# Side-chain variation in a minibinder against a RidA family protein

The target is a RidA family protein from Gammaproteobacteria.

Target sequence: MHSKMIFLFTALMLAGCAQTAPTKITRYTINSWESDIGYAAVVQTGNTYHISGVTCGGPNYKEAVSVCYKELGGILARHQLTSQNVVKENIYALDIEALQQQIPVRKNFYVGSQFPAATWVQVSRLYSPEHLIEIELIAVK

Starting binder sequence: QPVDLDEIFPLMDELRELYFKGGLSAADNRRIDELIARLEPIADRLEAQLAAAGDDQDNEQERRRNVLDAARALIDHVRAKQQ

This is the structural model for those sequences.
């Protein structure tokens, strides 16, 4: 009778001491300017990747949108991810009608029509005044 | 033999650093030319390998195409920034 109670007490102590490990947060930077302004290109929490907004310019929205998705694709690839891992997309554009004309470029980025939850808005200004669009993603591995 | 993406990422990282640098010196432009001269042949091999693979919808082939496209776009942007 005492040995069964000791075993049960030991099991309860181990269960009572068990707790989930804290979620690991890993910050990835690429360029020196990131630390200068308090920025990380990617922040990973568990299996979730928060990808900082990429801003893009060019002579027109077709080029700017294309460049942004190419850069984002490269960032995802560095983390062993593809567009199929993207669960959320936010797009900030100076001209929402011009952005809407680039839906085909956007759709081509999402292979197999694996589309994320998405928000698209017009804004008056981006961080860099020469840029037309900013795209940020959340991806899950 | 498949292109190793670990050959590409360091070259792209240094190109990106130079791209975001304020004002490019003559030494910076020479370094850019050196980096592009190393990166472009690797990107060409990667492109040829992707073309040979055809319509494969493998996630790894998507990753490799995304790296190729990012590398090509970076080269174009850096060249446009040069004097």
């Amino acid at each position: 009778m005492h040995s069964k109670m000791i075993f049960l007490f030991t099991a309860l102590m181990l269960a009572g001491c068990a707790q989930t490990a804290p979620t690991k947060i890993t910050r990835y930077t690429i360029n020196s300017w990131e630390s200068d302004i308090g920025y990380a290109a990617v922040v990973q929490t568990g299996n979730t990747y928060h990808i900082s907004g990429v801003t893009c310019g060019g002579p027109n929205y077709k080029e700017a949108v294309s460049v942004c998705y190419k850069e984002l694709g490269g960032i995802l690839a560095r983390h062993q991810l593809t567009s199929q891992n993207v669960v959320k997309e936010n797009i900030y554009a100076l001209d929402i009608e011009a952005l809407q004309q680039q839906i085909p470029v956007r759709k081509n980025f999402y292979v197999g029509s694996q589309f994320p939850a998405a928000t698209w808005v017009q804004v008056s200004r981006l961080y860099s005044p020469e840029h037309l669009i900013e795209i940020e993603l959340i991806a899950v591995k | 033999q498949p292109v190793d993406l670990d050959e590409i990422f360091p070259l792209m990282d240094e190109l990106r650093e130079l791209y975001f640098k304020g004002g490019l010196s003559a030494a910076d432009n020479r370094r850019i030319d050196e980096l592009i001269a190393r990166l472009e042949p690797i990107a060409d091999r990667l492109e040829a390998q992707l073309a040979a693979a055809g319509d494969d919808q493998d996630n790894e082939q998507e990753r490799r195409r995304n790296v190729l496209d990012a590398a090509r776009a970076l080269i174009d942007h850096v060249r446009a920034k040069q004097q």

All structures are models, and the effects on binding are computed estimates that no experiment has tested.

## 1. D13E and R63E

The candidate carrying D13E and R63E scores far below the starting design, which remains the reference, or best design so far. In the binder, D13 on helix 1 forms a salt bridge with target R78, while R63 on helix 3 hydrogen-bonds to target Q80 and the A77 backbone. The mutant has no reliable placement, so the effects of the longer acid and the reversed charge cannot be separated.

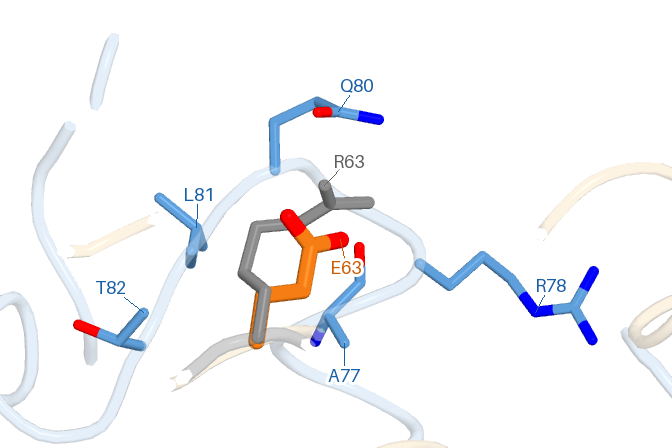
R63E is overlaid on the reference pose, with the old side chain in gray, the new one in orange and target A77, Q80 and T82 among the residues in blue. Only one of the repeated predictions is pictured each time, with dashes for its possible hydrogen bonds; the description keeps to bonds found in a majority of the models.

## 2. H77R

With H77R, predicted binding is greatly improved, and this candidate becomes the reference. The histidine on helix 3 rests against target V67. Arginine keeps that contact and adds a salt bridge to target E71, suggesting that its reach and positive charge suit this site.

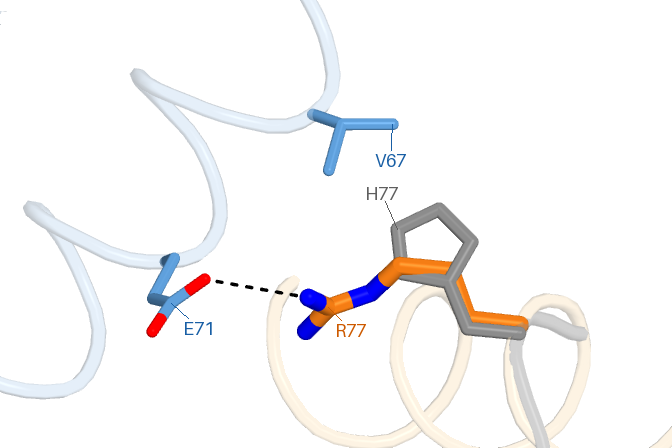
H77R is shown beside target V67 and E71.

## 3. N59M and D69Q

Together, N59M and D69Q score far below the reference and are discarded. On helix 3, N59 hydrogen-bonds to target Q84 and D69 lies against target K70. Losing a polar partner or a negative charge near the lysine could be costly, but the modeled complex is too uncertain to show either.

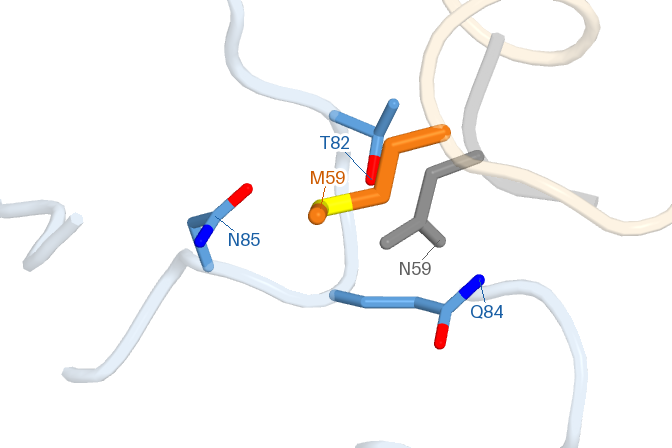
N59M is superimposed on the reference pose near target T82, Q84 and N85.

## 4. D58P and A70L

Predicted binding is improved by D58P and A70L, and both enter the reference. Binder A70 only grazes target K70 and G74, whereas leucine reaches from helix 3 to pack against target K70 and E71. Position 58 makes no persistent contact as either residue. Elsewhere, binder F9 gains contact with target A77, and hydrogen bonds to target Q84 disappear. The benefit could come from added packing or from proline stiffening the backbone.

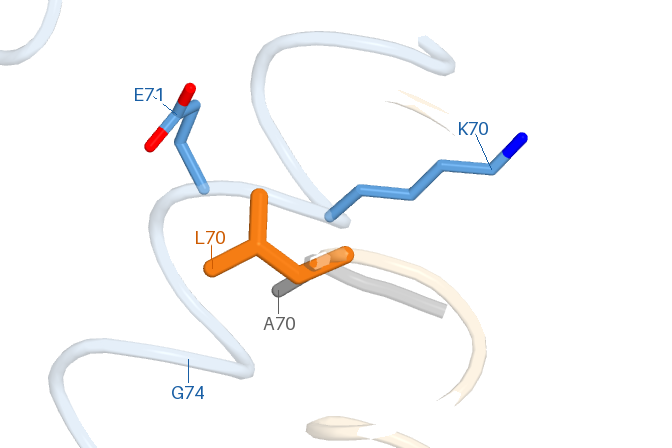
A70L appears with target K70, E71 and G74.

## 5. F9A

The single mutation F9A sharply reduces predicted binding and is not kept. In the reference, this helix 1 ring lies against target A77 and R78. With only a methyl group there, the binder cannot be placed with confidence, which suggests that the ring's broad nonpolar surface helps anchor the helix.

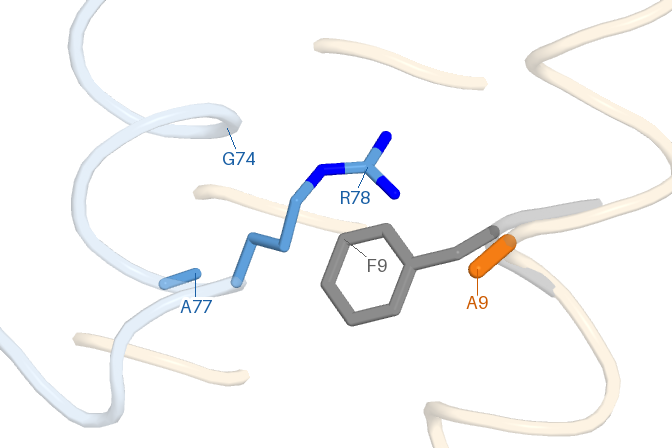
F9A is laid onto the reference pose beside target G74, A77 and R78.

## 6. F9V and F20M

The pair F9V and F20M scores far below the reference, which is retained. Two aromatic contacts on helix 1 are affected: F9 with target A77 and R78, and F20 with target W33. No dependable pose emerges. Both replacements are hydrophobic, so size or shape probably matters at one or both sites.

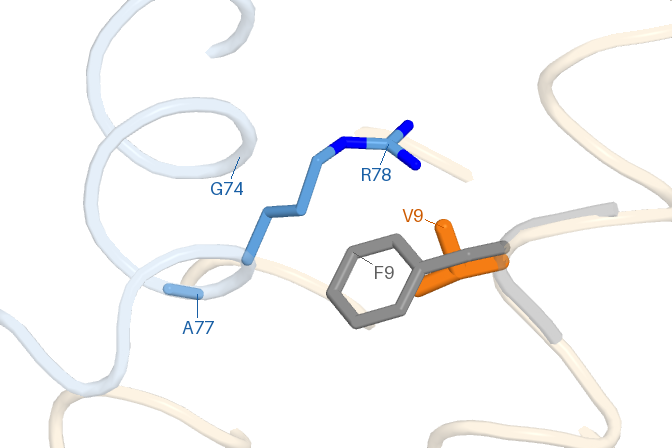
F9V is overlaid on the reference pose with target G74, A77 and R78.

## 7. F9D and E62G

Combining F9D with E62G greatly reduces predicted binding, and neither is carried forward. Aspartate puts a short, charged group where the ring meets target A77 and R78. Glycine removes a helix 3 side chain that touches target T82 and V111 and hydrogen-bonds to S83. Either change could explain why the model finds no convincing arrangement.

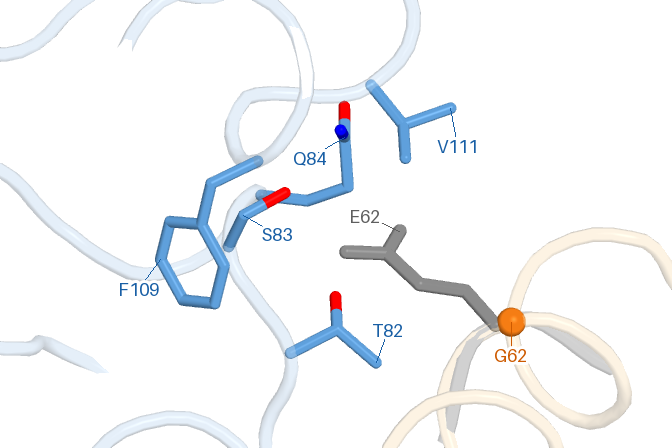
E62G is superimposed on the reference pose near target T82, S83 and V111.

## 8. E62D

On its own, E62D scores below the reference and is set aside. Aspartate preserves the charge and the contact with target V111, but loses the packing against target T82 and the hydrogen bonds to S83. Being one methylene shorter, it apparently cannot span the site.

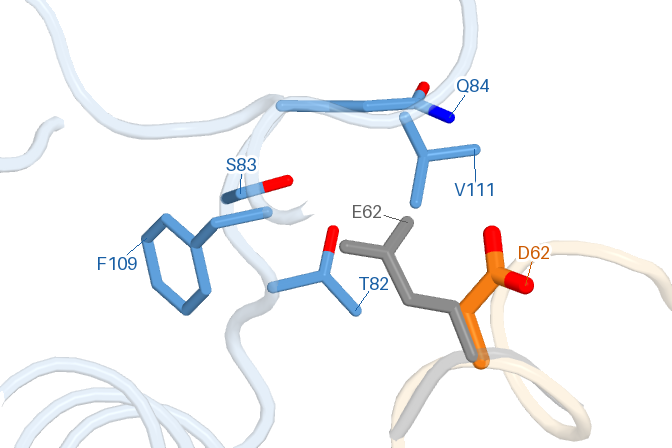
E62D is shown with target T82, S83 and V111.

## 9. R63I and L70A

The candidate with R63I and the reversion L70A scores above the reference and replaces it. Isoleucine gives up arginine's hydrogen bonds yet still contacts target A77, Q80 and T82, so a compact hydrophobic group seems sufficient there. Alanine again barely reaches the target, while binder R16 and E62 gain hydrogen bonds to target N31 and Q84, respectively. Neither mutation can be credited alone.

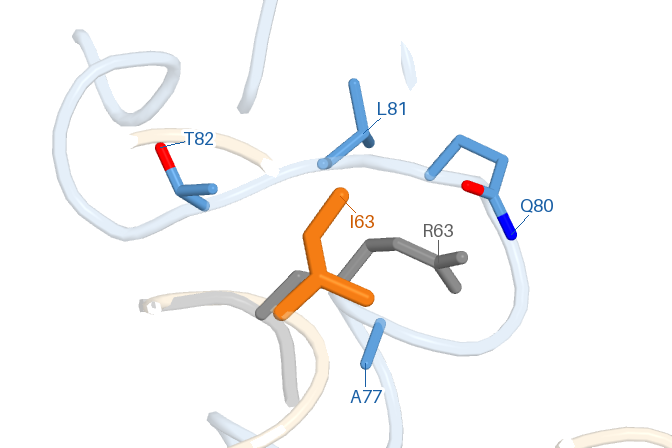
R63I appears among target A77, Q80, L81 and T82.

## 10. D13F and R16Y

Predicted binding is greatly reduced by D13F and R16Y, so the reference stands. These helix 1 positions form salt bridges, D13 with target R78 and R16 with target E71, and both hydrogen-bond to target N31. The candidate lacks a trustworthy pose, plausibly because bulky, neutral rings cannot replace the charge pairs.

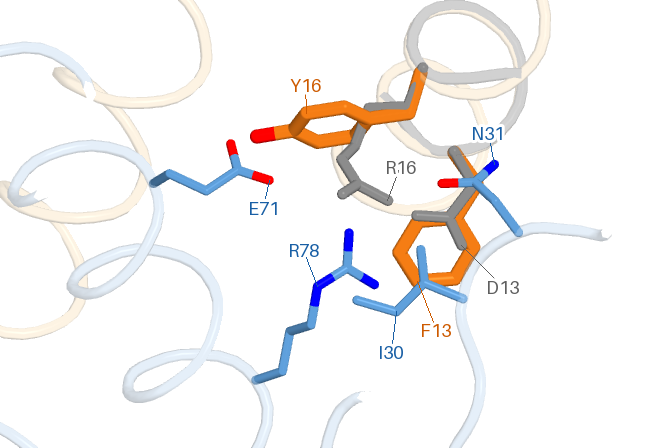
D13F and R16Y are laid onto the reference pose with target I30, N31, E71 and R78.

## 11. F20Y and E62Q

F20Y with E62Q leaves predicted binding essentially unchanged, and the reference is kept. Tyrosine maintains the ring contact with target W33. Glutamine still lies against target T82 and V111, although the hydrogen bonds to S83 and Q84 are gone. Together with E62D, this hints that length matters more than charge at position 62.

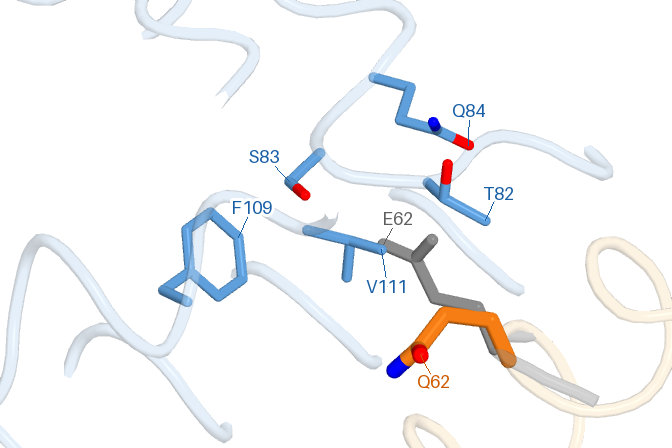
E62Q is drawn beside target T82, S83, Q84 and V111.

## 12. F9W and I63H

The candidate bearing F9W and I63H scores far below the reference and is dropped. In the reference, F9 meets target R78 and I63 meets target A77, Q80 and T82. The mutant is modeled in a different pose, with W9 against target G57, G58, P59 and E130, and H63 against target L132. One or both new rings may fit the original site poorly.

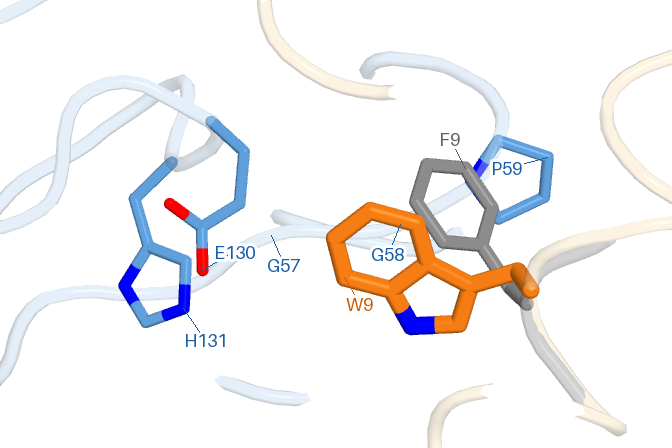
F9W is shown near target G57, G58, P59 and E130, with the reference binder laid onto the candidate's pose.

## 13. D13L and R77G

With D13L and R77G, predicted binding is strongly reduced, and both are rejected. Leucine touches target I30 and R78 but cannot form aspartate's salt bridge. Glycine loses arginine's contact with target V67 and may also loosen helix 3. How the penalty divides between them is unresolved.

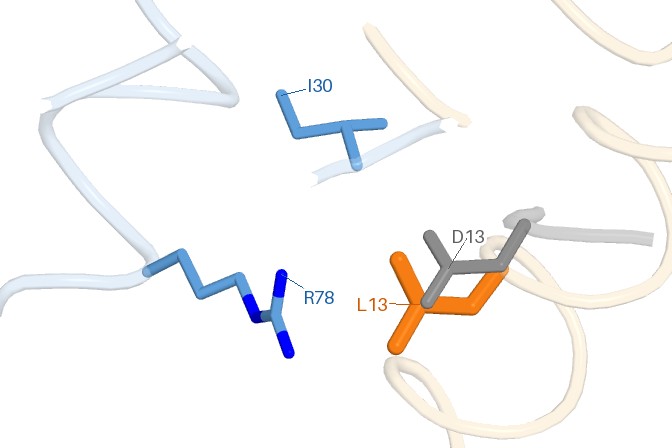
D13L appears beside target I30 and R78.

## 14. D13Q and E62I

D13Q paired with E62I scores far below the reference, which stays in place. Glutamine hydrogen-bonds to the backbone of target I30, but the salt bridge to target R78 is lost. Isoleucine keeps contact with target T82 and V111 without glutamate's hydrogen bonds. Since candidate 11 tolerates losing those bonds, the missing charge at 13 or the branched shape at 62 is a likelier cause.

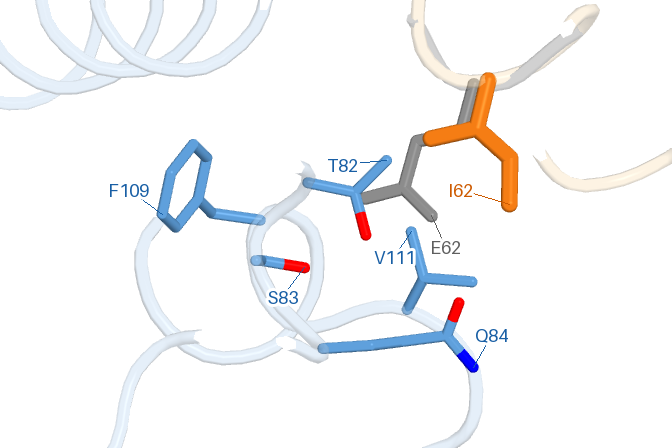
E62I is shown with target T82, S83, Q84 and V111.

## 15. N66V

N66V alone greatly reduces predicted binding and is not adopted. Both side chains sit on helix 3 against target G73, but with valine, binder E62 loses its hydrogen bonds to target S83 and Q84. Branching near the backbone may disturb how the helix seats, although the contacts do not fully explain so large an effect.

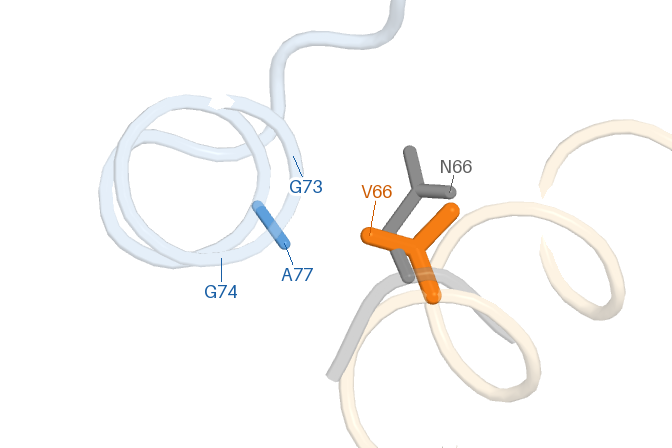
N66V is drawn with target G73, G74 and A77.

## 16. F20Y

Tested alone, F20Y scores about level with the reference and is not retained. Either ring rests against target W33, so the added hydroxyl appears to offer little. Binder R16 loses its hydrogen bond to target N31 without evident cost.

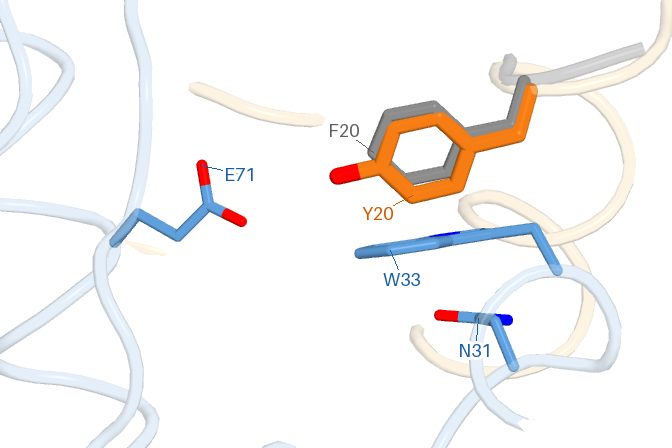
F20Y appears with target N31, W33 and E71.

## 17. A70Y

After A70Y, predicted binding is effectively unchanged, and the reference keeps alanine. Tyrosine covers target K70, E71 and G74, a surface that alanine hardly reaches. The position evidently has room for a large residue, but extra contact need not bring a benefit.

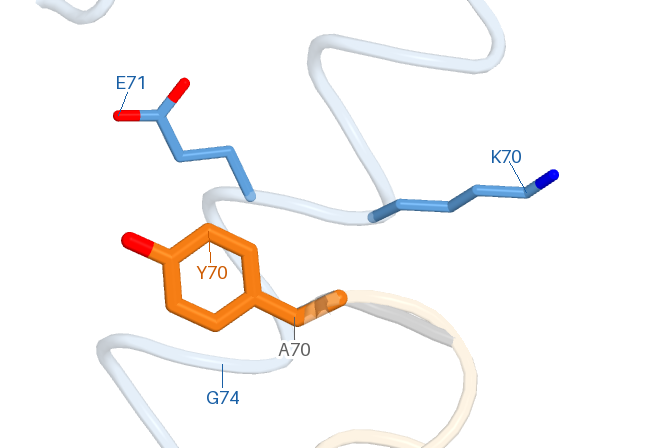
A70Y is shown beside target K70, E71 and G74.

## The resulting design and what the predictions favor

The best design is candidate 9, which carries D58P, R63I and H77R and scores far above the start, with a confidently modeled interface.

Final sequence: QPVDLDEIFPLMDELRELYFKGGLSAADNRRIDELIARLEPIADRLEAQLAAAGDDQPNEQEIRRNVLDAARALIDRVRAKQQ

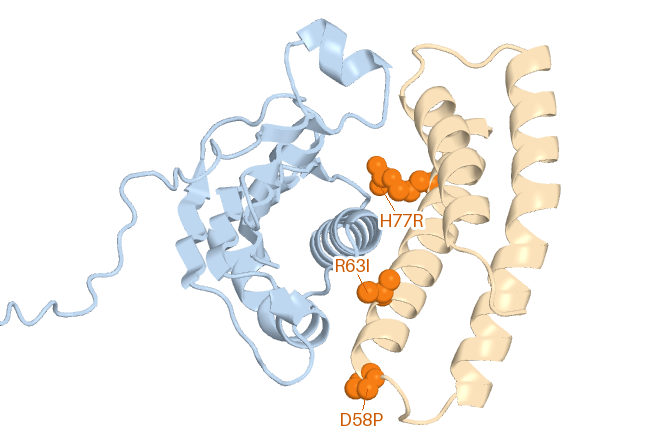
The final complex shows the target in pale blue and the binder in pale orange, with D58P, R63I and H77R as orange spheres.

On binder helix 1, the predictions favor phenylalanine at 9 against target R78, and phenylalanine or tyrosine at 20 against target W33. Between them, D13 and R16 complement the charges of target R78 and E71, although both are varied only in double mutants. Binder E17 hydrogen-bonds to target N31 and S32 but is never varied.

On helix 3, the clearest gain is arginine at 77 beside target V67, though its salt bridge to E71 does not persist in the final model. The predictions also favor asparagine at 66 against target G73, and a long polar residue, glutamate or glutamine, at 62 against target T82 and V111. Isoleucine at 63 and proline at 58 are supported only by paired mutations, and position 70 accepts small or large side chains.

The models argue against truncating binder F9, shortening E62 or placing valine at 66 and, less directly, against disturbing the charge pairs of helix 1.